The target is HxlR, a bacterial transcriptional activator of the helix-turn-helix family. The site is a mostly helical surface, with a largely nonpolar middle and charged residues around its rim. All structures and binding effects here are computed, not measured, and may be mistaken.

Target sequence: MTAHLKQPGEPIAEDCPMRAAMSAIGGKWSLILLYWLDKAPRRFNELQRLVPDISHKVLTEVLRTLEDEALITRTVCGTNVEYAISPHGQSASPLIDAIHDWGQAHLARSMSAQR

Starting design, an 86-residue minibinder: SSVIAKLEASGLSREERLERARFLLFLARSFRARMREEHREEIREARESGEVSEEEIREMERDFREFDRVLERIIRELEDYIRRNS

Backbone model:
């Protein structure tokens, strides 16, 4: 429970970027959103459709956290807002991919066992 | 492994790859610890609910063990990579 790197008046500890990344990456939704944003830039509504079980409020909060940690970028073009994984966020791609690959294999085994 | 392969294909310098490997190791260890805690809570809640059979609980435990083994392998590979390149 260490998500307060941005609170005013707190000193920047030497490991604050690591703790912030752990907070941003460690949540279930953070990994799922980073996975989709690593594949392509996405609008908010597209992310909602890709992850239909996330609430609007939680999606907003997680995207803000990921942007605050510089893992994603938010670009405003007129009335459109687009999110994309940042170069810093891309450094976690190998870990994200490995976890996702395991999750897919696990789901396939679970579905076969239920037959 | 796909983690080390992607790291080596990154186009980064040796020093940058080493720094990123240390970062990924920290993340992998931290994520593993968090998932163990979440798994423990999930099992506790399932037992307290009375709505989850013992067979379902055993399946949940088996699934977590497989996941934990994947993370352990990634951690080992990163540790070995750092050792070889330090």
């Amino acid at each position: 429970m260490t998500a307060h790197l941005k609170q005013p008046g707190e000193p920047i500890a030497e490991d604050c970027p690591m703790r912030a990344a752990m907070s941003a990456i460690g949540g279930k939704w953070s990994l799922i959103l980073l996975y989709w944003l690593d594949k392509a830039p996405r609008r908010f509504n597209e992310l909602q459709r890709l992850v239909p079980d996330i609430s609007h409020k939680v999606l907003t909060e997680v995207l803000r956290t990921l942007e605050d940690e510089a893992l994603i970028t938010r670009t405003v073009c007129g009335t459109n807002v687009e999110y994309a994984i940042s170069p810093h966020g891309q450094s976690a791609s190998p870990l994200i991919d490995a976890i996702h690959d395991w999750g897919q294999a696990h789901l396939a085994r679970s579905m076969s066992a239920q037959r | 492994s796909s983690v080390i392969a992607k790291l080596e294909a990154s186009g980064l310098s040796r020093e940058e790859r080493l720094e990123r490997a240390r970062f990924l190791l920290f993340l992998a260890r931290s994520f593993r610890a968090r998932m163990r805690e979440e798994h423990r809570e999930e099992i506790r809640e399932a037992r307290e609910s009375g709505e989850v059979s013992e067979e379902e609980i055993r399946e949940m435990e088996r699934d977590f063990r497989e996941f934990d083994r994947v993370l352990e392998r990634i951690i080992r590979e990163l540790e070995d990579y750092i050792r070889r390149n330090s």

Helix 1 of the binder lies by target P94 and D97, helix 2 runs from target S91 across to I25 and G26, and helix 3 faces target L95, A98, W102, H106 and R109. Each candidate is made from the best design so far, called the template, and compared with it. Residues belong to the binder unless identified as the target's.

The first candidate, V3D+R34D+E66R+I74Y, is disfavored by the calculation. In the template, V3 rests on target P94, R34 on target G26 and I74 on target L95 and A98, while E66 forms a salt bridge with target R109. The candidate has no reliable docked structure. A charge beside a proline ring and an arginine facing another arginine are both plausible liabilities, but the individual effects cannot be separated.

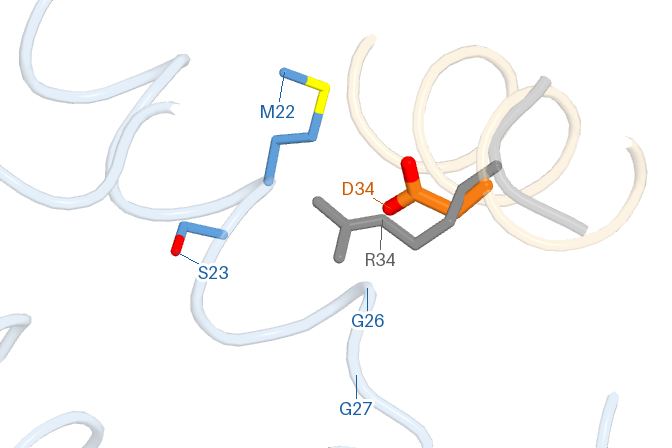
R34D near target M22, S23, G26 and G27, with the candidate laid onto the template's pose; in the close-ups the old side chain is gray, the new one orange and target residues blue. Dashes in these pictures mark polar contacts in a single prediction; some don't hold up in repeat predictions, and the text doesn't count them.

With I74Y alone, computed binding goes down, and again the binder cannot be placed with confidence. Isoleucine fits against the nonpolar side chains of target L95 and A98. Tyrosine is longer, rigid and polar at its tip, and probably does not fit that space. This edit could be enough to explain the previous result, though that does not clear its companions.

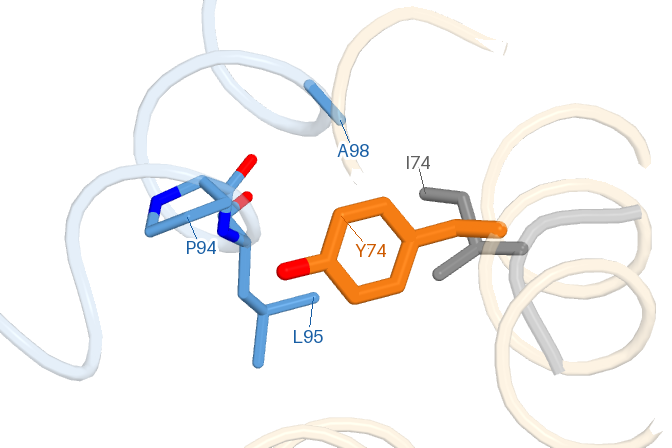
I74Y beside target P94, L95 and A98, with the candidate overlaid on the template's pose.

K6R+R20K+E66R+F67E gives a predicted loss. The template's K6 lies on target P94 and pairs with target D97, and R20 touches target S91; both edits there keep a positive charge. The others are harsher, reversing the charge opposite target R109 and putting a carboxylate where F67 meets target W102. They are the likelier causes, but no dependable pose emerges to check this against.

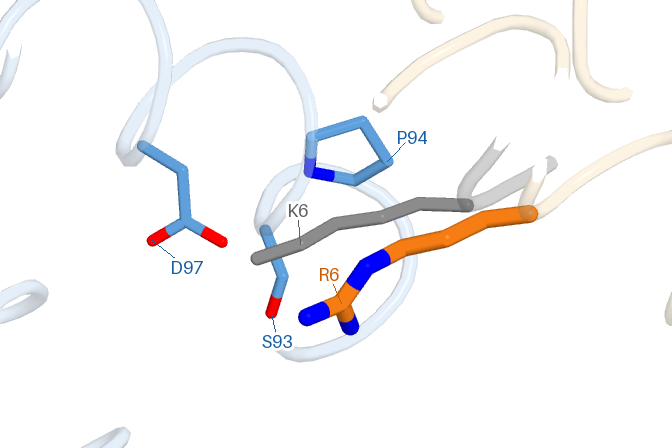
K6R with target S93, P94 and D97, the candidate superimposed on the template's pose.

E66V is computed to be unfavorable, and it leaves the binding mode uncertain. Valine cannot replace the glutamate's salt bridge to target R109, and its branched side chain is also less suited to a helix. Either could matter. Because the edit stands alone, it shows that this template is sensitive to losing E66.

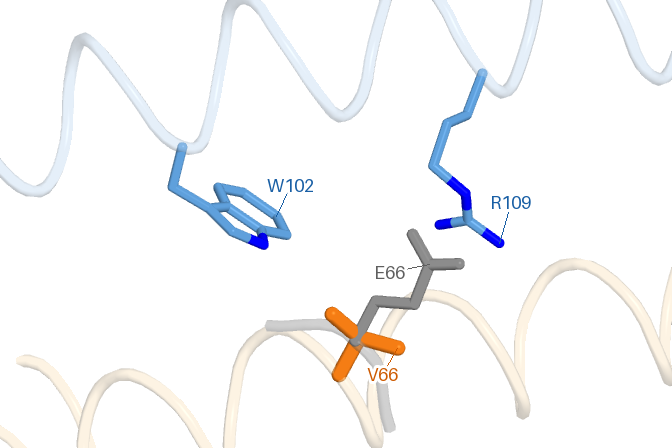
E66V next to target W102 and R109.

F31L leaves computed binding about the same. The phenylalanine touches target G26, L31 and I99, whereas the smaller leucine reaches only target L31. Elsewhere, R34 picks up a hydrogen bond to the backbone of target M22. That may compensate, or the ring's extra reach may simply be worth little. The template keeps F31.

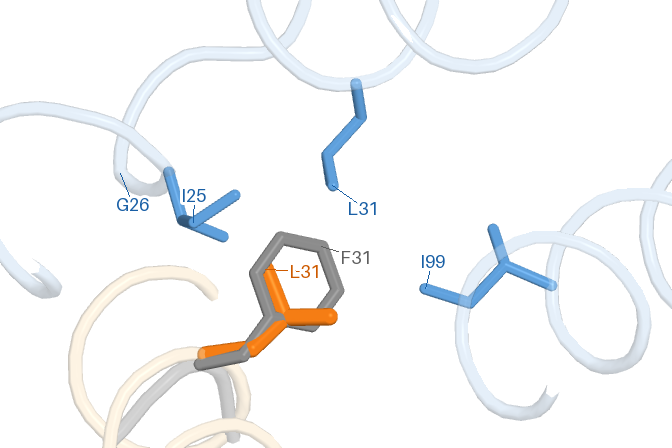
F31L among target I25, G26, L31 and I99.

The calculation disfavors R20Y+A28S+R34Y+E59D. Tyrosines replace the flexible arginines at target S91 and G26, a hydroxyl appears where A28 grazes target L95, and E59, which has no stable partner on the target, is shortened. The rings might crowd the edges of the site, but the complex is too uncertain to show which edit is responsible. The starting design remains the template.

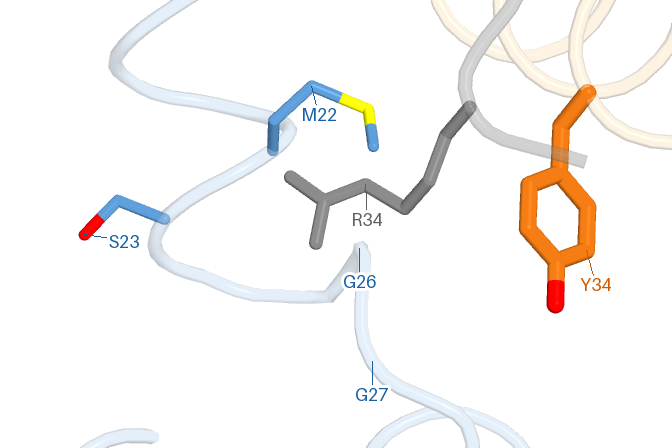
R34Y near target M22, S23, G26 and G27.

V70F brings a large predicted gain. Valine reaches only target W102, while phenylalanine keeps that contact and extends to target A98 and I99. F31 also comes to rest against target M22. The likely explanation is that valine leaves a nonpolar hollow underfilled, and the ring occupies it while lying against the tryptophan. The contrast with I74Y is useful: one helical turn apart, two aromatic substitutions have opposite predicted effects. V70F enters the template.

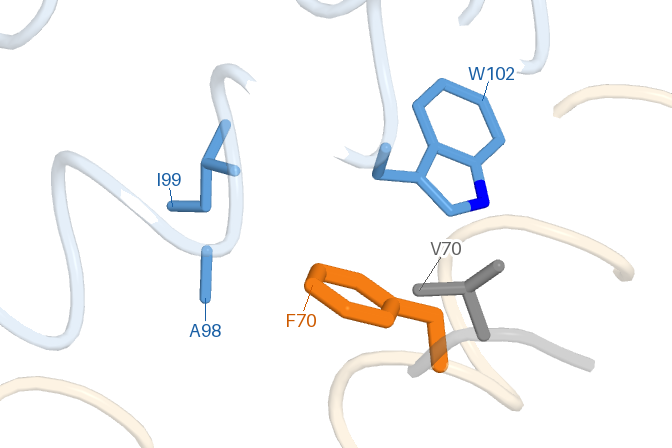
V70F with target A98, I99 and W102.

For R34K+E38L+E59P+F67W, the result is a predicted loss. In the current template, R34 and E38 both touch target K28, and E38 forms a salt bridge with it. Leucine at 38 loses that interaction, and lysine at 34 only brushes target M22. Tryptophan at 67 keeps target I99 and W102 but gives up the phenylalanine's contact with target I25. Position 59 stays off the target, although proline may disturb helix 3. Any of these could contribute.

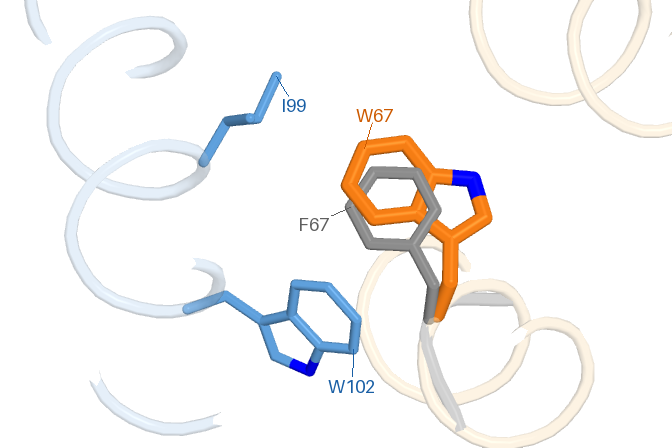
F67W against target I99 and W102, with the old binder laid onto the new pose.

D63H makes no appreciable difference to the prediction and is not kept. Aspartate and histidine both lie against target H106, so this contact at the rim does not appear to need a negative charge.

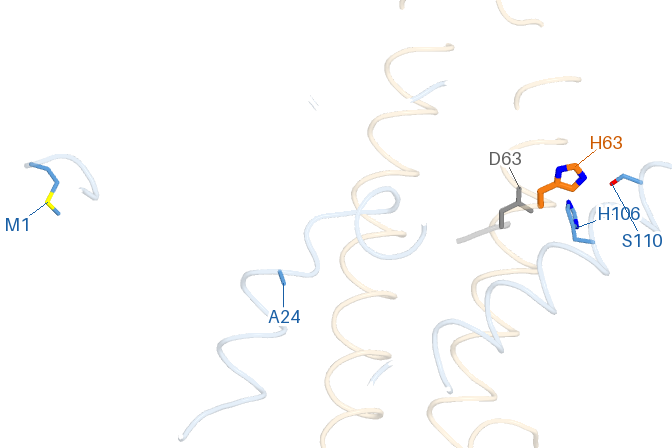
D63H with target M1, A24, H106 and S110.

R34G is favored by the calculation. The arginine's contact with target K28 disappears, and the glycine does little more than skim target S23. The binder shifts, however: F26 meets target L5, F31 exchanges target M22 for G27, and L71 reaches target I99. Removing a long, positive side chain from beside a target lysine may relieve crowding or repulsion and let the neighbors settle. Aspartate, tyrosine and lysine appeared here only in combinations, so they do not distinguish these explanations. R34G is carried forward.

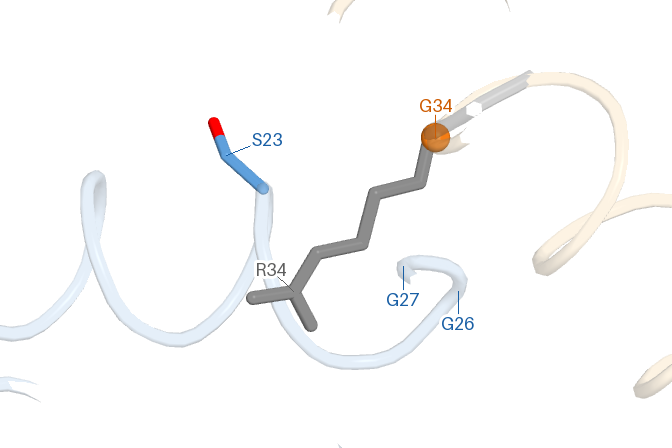
R34G beside target S23, G26 and G27, the old binder overlaid on the new pose.

With R22E, computed binding is essentially unchanged. Neither residue holds a lasting contact with the target, which fits the indifference to charge reversal. The pose moves and F26 leaves target L5 at no evident cost, suggesting that this contact is dispensable. R22 stays.

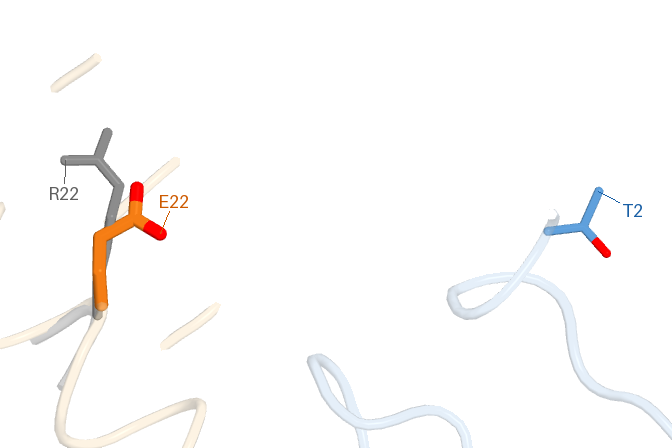
R22E and target T2.

R20K is also computed to be neutral. Arginine rests against target S91, and lysine hydrogen-bonds to it instead. L24 gains target L95, while F26 again loses target L5. A hydrogen bond at the edge of a site competes with water, which may be why this one brings no net benefit. The template is unchanged.

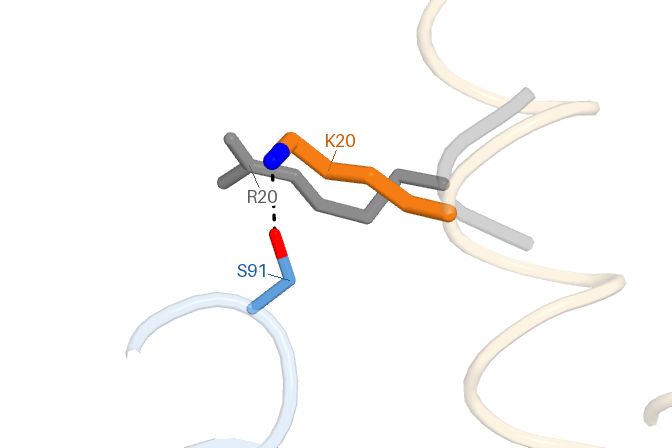
R20K beside target S91.

Computed binding goes down sharply with L24K+F26H+E66L+F70M, and no trustworthy pose remains. Lysine puts a charge where L24 covers target A92 and P94, histidine makes position 26 more polar near target L5, and methionine removes the ring that spans target A98, I99 and W102. E66 is only in glancing contact with target W102, H106 and R109 in this template. Given the earlier gain from V70F, losing that ring is a natural suspect, as is burying the lysine, but neither is tested alone.

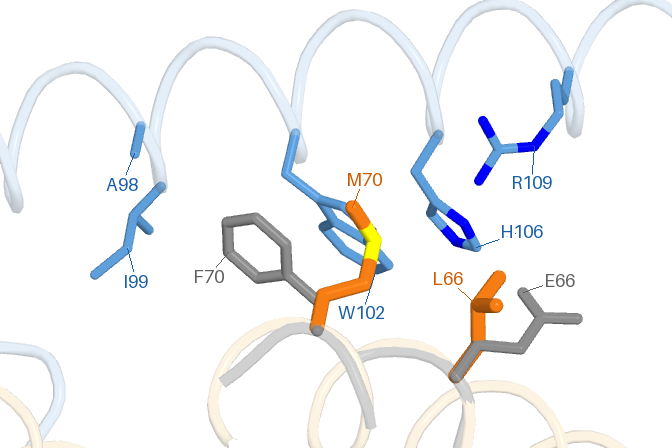
F70M and E66L with target A98, I99, W102, H106 and R109, the candidate laid onto the template's pose.

K6M+F23M+L24H+L27A produces a large predicted loss. Methionine at 6 stays on target P94 but cannot keep the salt bridge to target D97. F23 sits among target L71, H88, S91 and A92, whereas its replacement touches target M18. Histidine at 24 retains target P94, leaves target A92, and lies on target S91 with a hydrogen bond to its backbone. Position 27, cut back to alanine, moves from target A92 to M22. In the shifted pose, F26 and F31 also lose target L5 and G27, respectively. Helix 2 thus withdraws from target A92, and the new hydrogen bond apparently cannot make up for the lost packing and charge pairing.

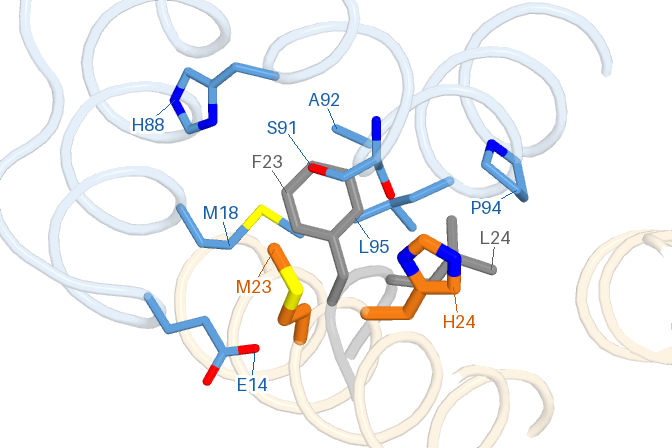
F23M and L24H with target E14, M18, H88, S91, A92, P94 and L95.

F31Q comes out level with the template in the calculation. Phenylalanine here touches target G27, K28, L31 and I99, and glutamine keeps only target L31. The binder also shifts, separating F26 from target L5 and L71 from target I99. The contacts do not explain why so much can go without a penalty. Together with F31L, the result suggests that position 31 does not need a ring. The edit is not adopted.

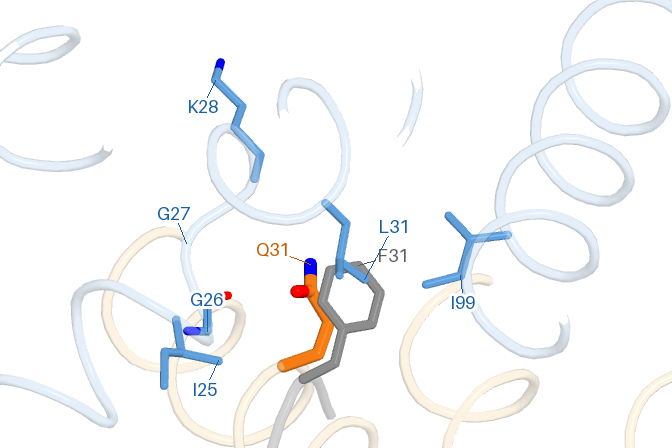
F31Q among target I25, G26, G27, K28, L31 and I99.

F23W yields neither a predicted gain nor a loss. Tryptophan keeps the phenylalanine's contacts with target L71 and H88, drops target A92 and hydrogen-bonds to target S91. The pose adjusts, and F26 parts from target L5. This spot seems to accommodate a larger aromatic without rewarding it, so F23 remains.

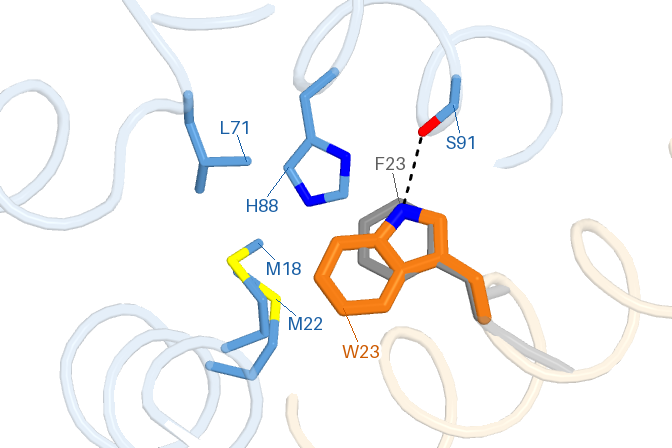
F23W with target M18, M22, L71, H88 and S91, the old binder superimposed on the new pose.

F23Y+L24M+S30A+F31Y is computed to be favorable. Tyrosine at 23 stays on target H88 and A92 and adds a hydrogen bond to that histidine, while leaving target L71 and S91. Methionine at 24 keeps target A92 and P94 and extends to target L95. Where S30 only grazes target G27, alanine nestles against target A21, M22 and I25. Tyrosine at 31 holds target L31 and I99 and trades target G27 and K28 for I25. As the binder shifts, F26 moves from target L5 onto P17, M18 and A21, and L27 leaves target A92. Helix 2 appears to fit the nonpolar surface more closely, though no single edit can take the credit. This candidate becomes the template.

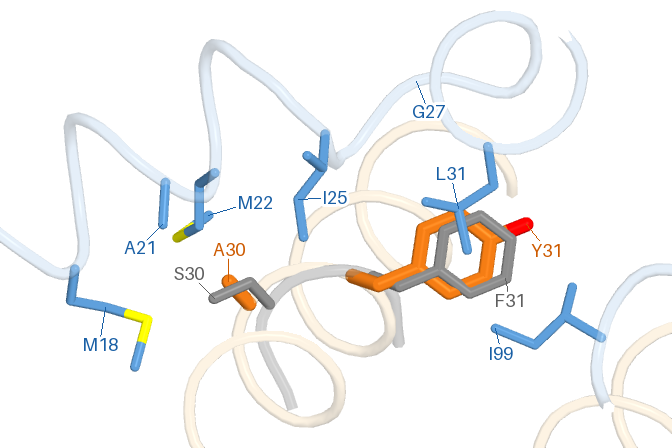
F31Y and S30A with target M18, A21, M22, I25, G27, L31 and I99.

That design is the best overall, carrying F23Y+L24M+S30A+F31Y+R34G+V70F. Its predicted binding is far better than that of the starting design, and its interface is modelled with confidence.

Final sequence: SSVIAKLEASGLSREERLERARYMLFLARAYRAGMREEHREEIREARESGEVSEEEIREMERDFREFDRFLERIIRELEDYIRRNS

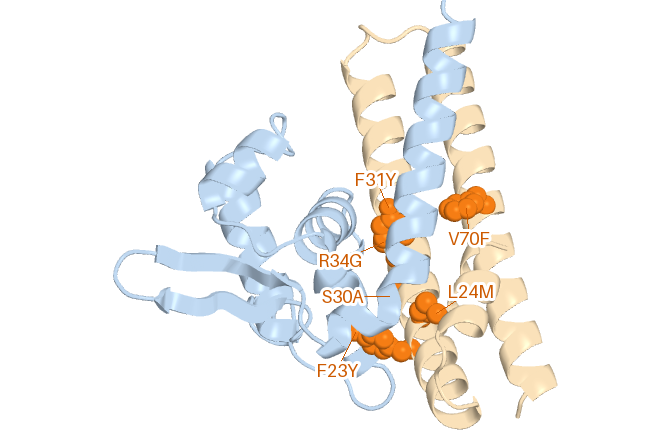
The whole final complex, with the target pale blue, the binder pale orange and the side chains that differ from the start as orange spheres.

The predictions favor a binder that covers this target's nonpolar surface with side chains of well-matched size. The clearest preference is for phenylalanine at 70, against target A98, I99 and W102, flanked by F67, L71 and the compact I74 on target L95. On helix 2, they favor glycine over arginine at 34. They also favor, as a set, tyrosine at 23 by target H88, methionine at 24 over target A92, P94 and L95, alanine at 30 against target A21, M22 and I25, and tyrosine at 31. F26 and L27 complete that face.

At the rim, the modelled interface keeps E66 paired with target R109 and K6 with target D97, though only E66 is tested by a single edit. Positions 20, 22, 31 and 63 tolerate the single substitutions tried, and extra hydrogen bonds to target S91 bring no computed gain. The calculation argues against tyrosine at 74 and valine at 66. With less certainty, since the evidence comes from combined edits, it also argues against charged or polar residues at 24, a charge at 67, and giving up the rings at 23 and 70.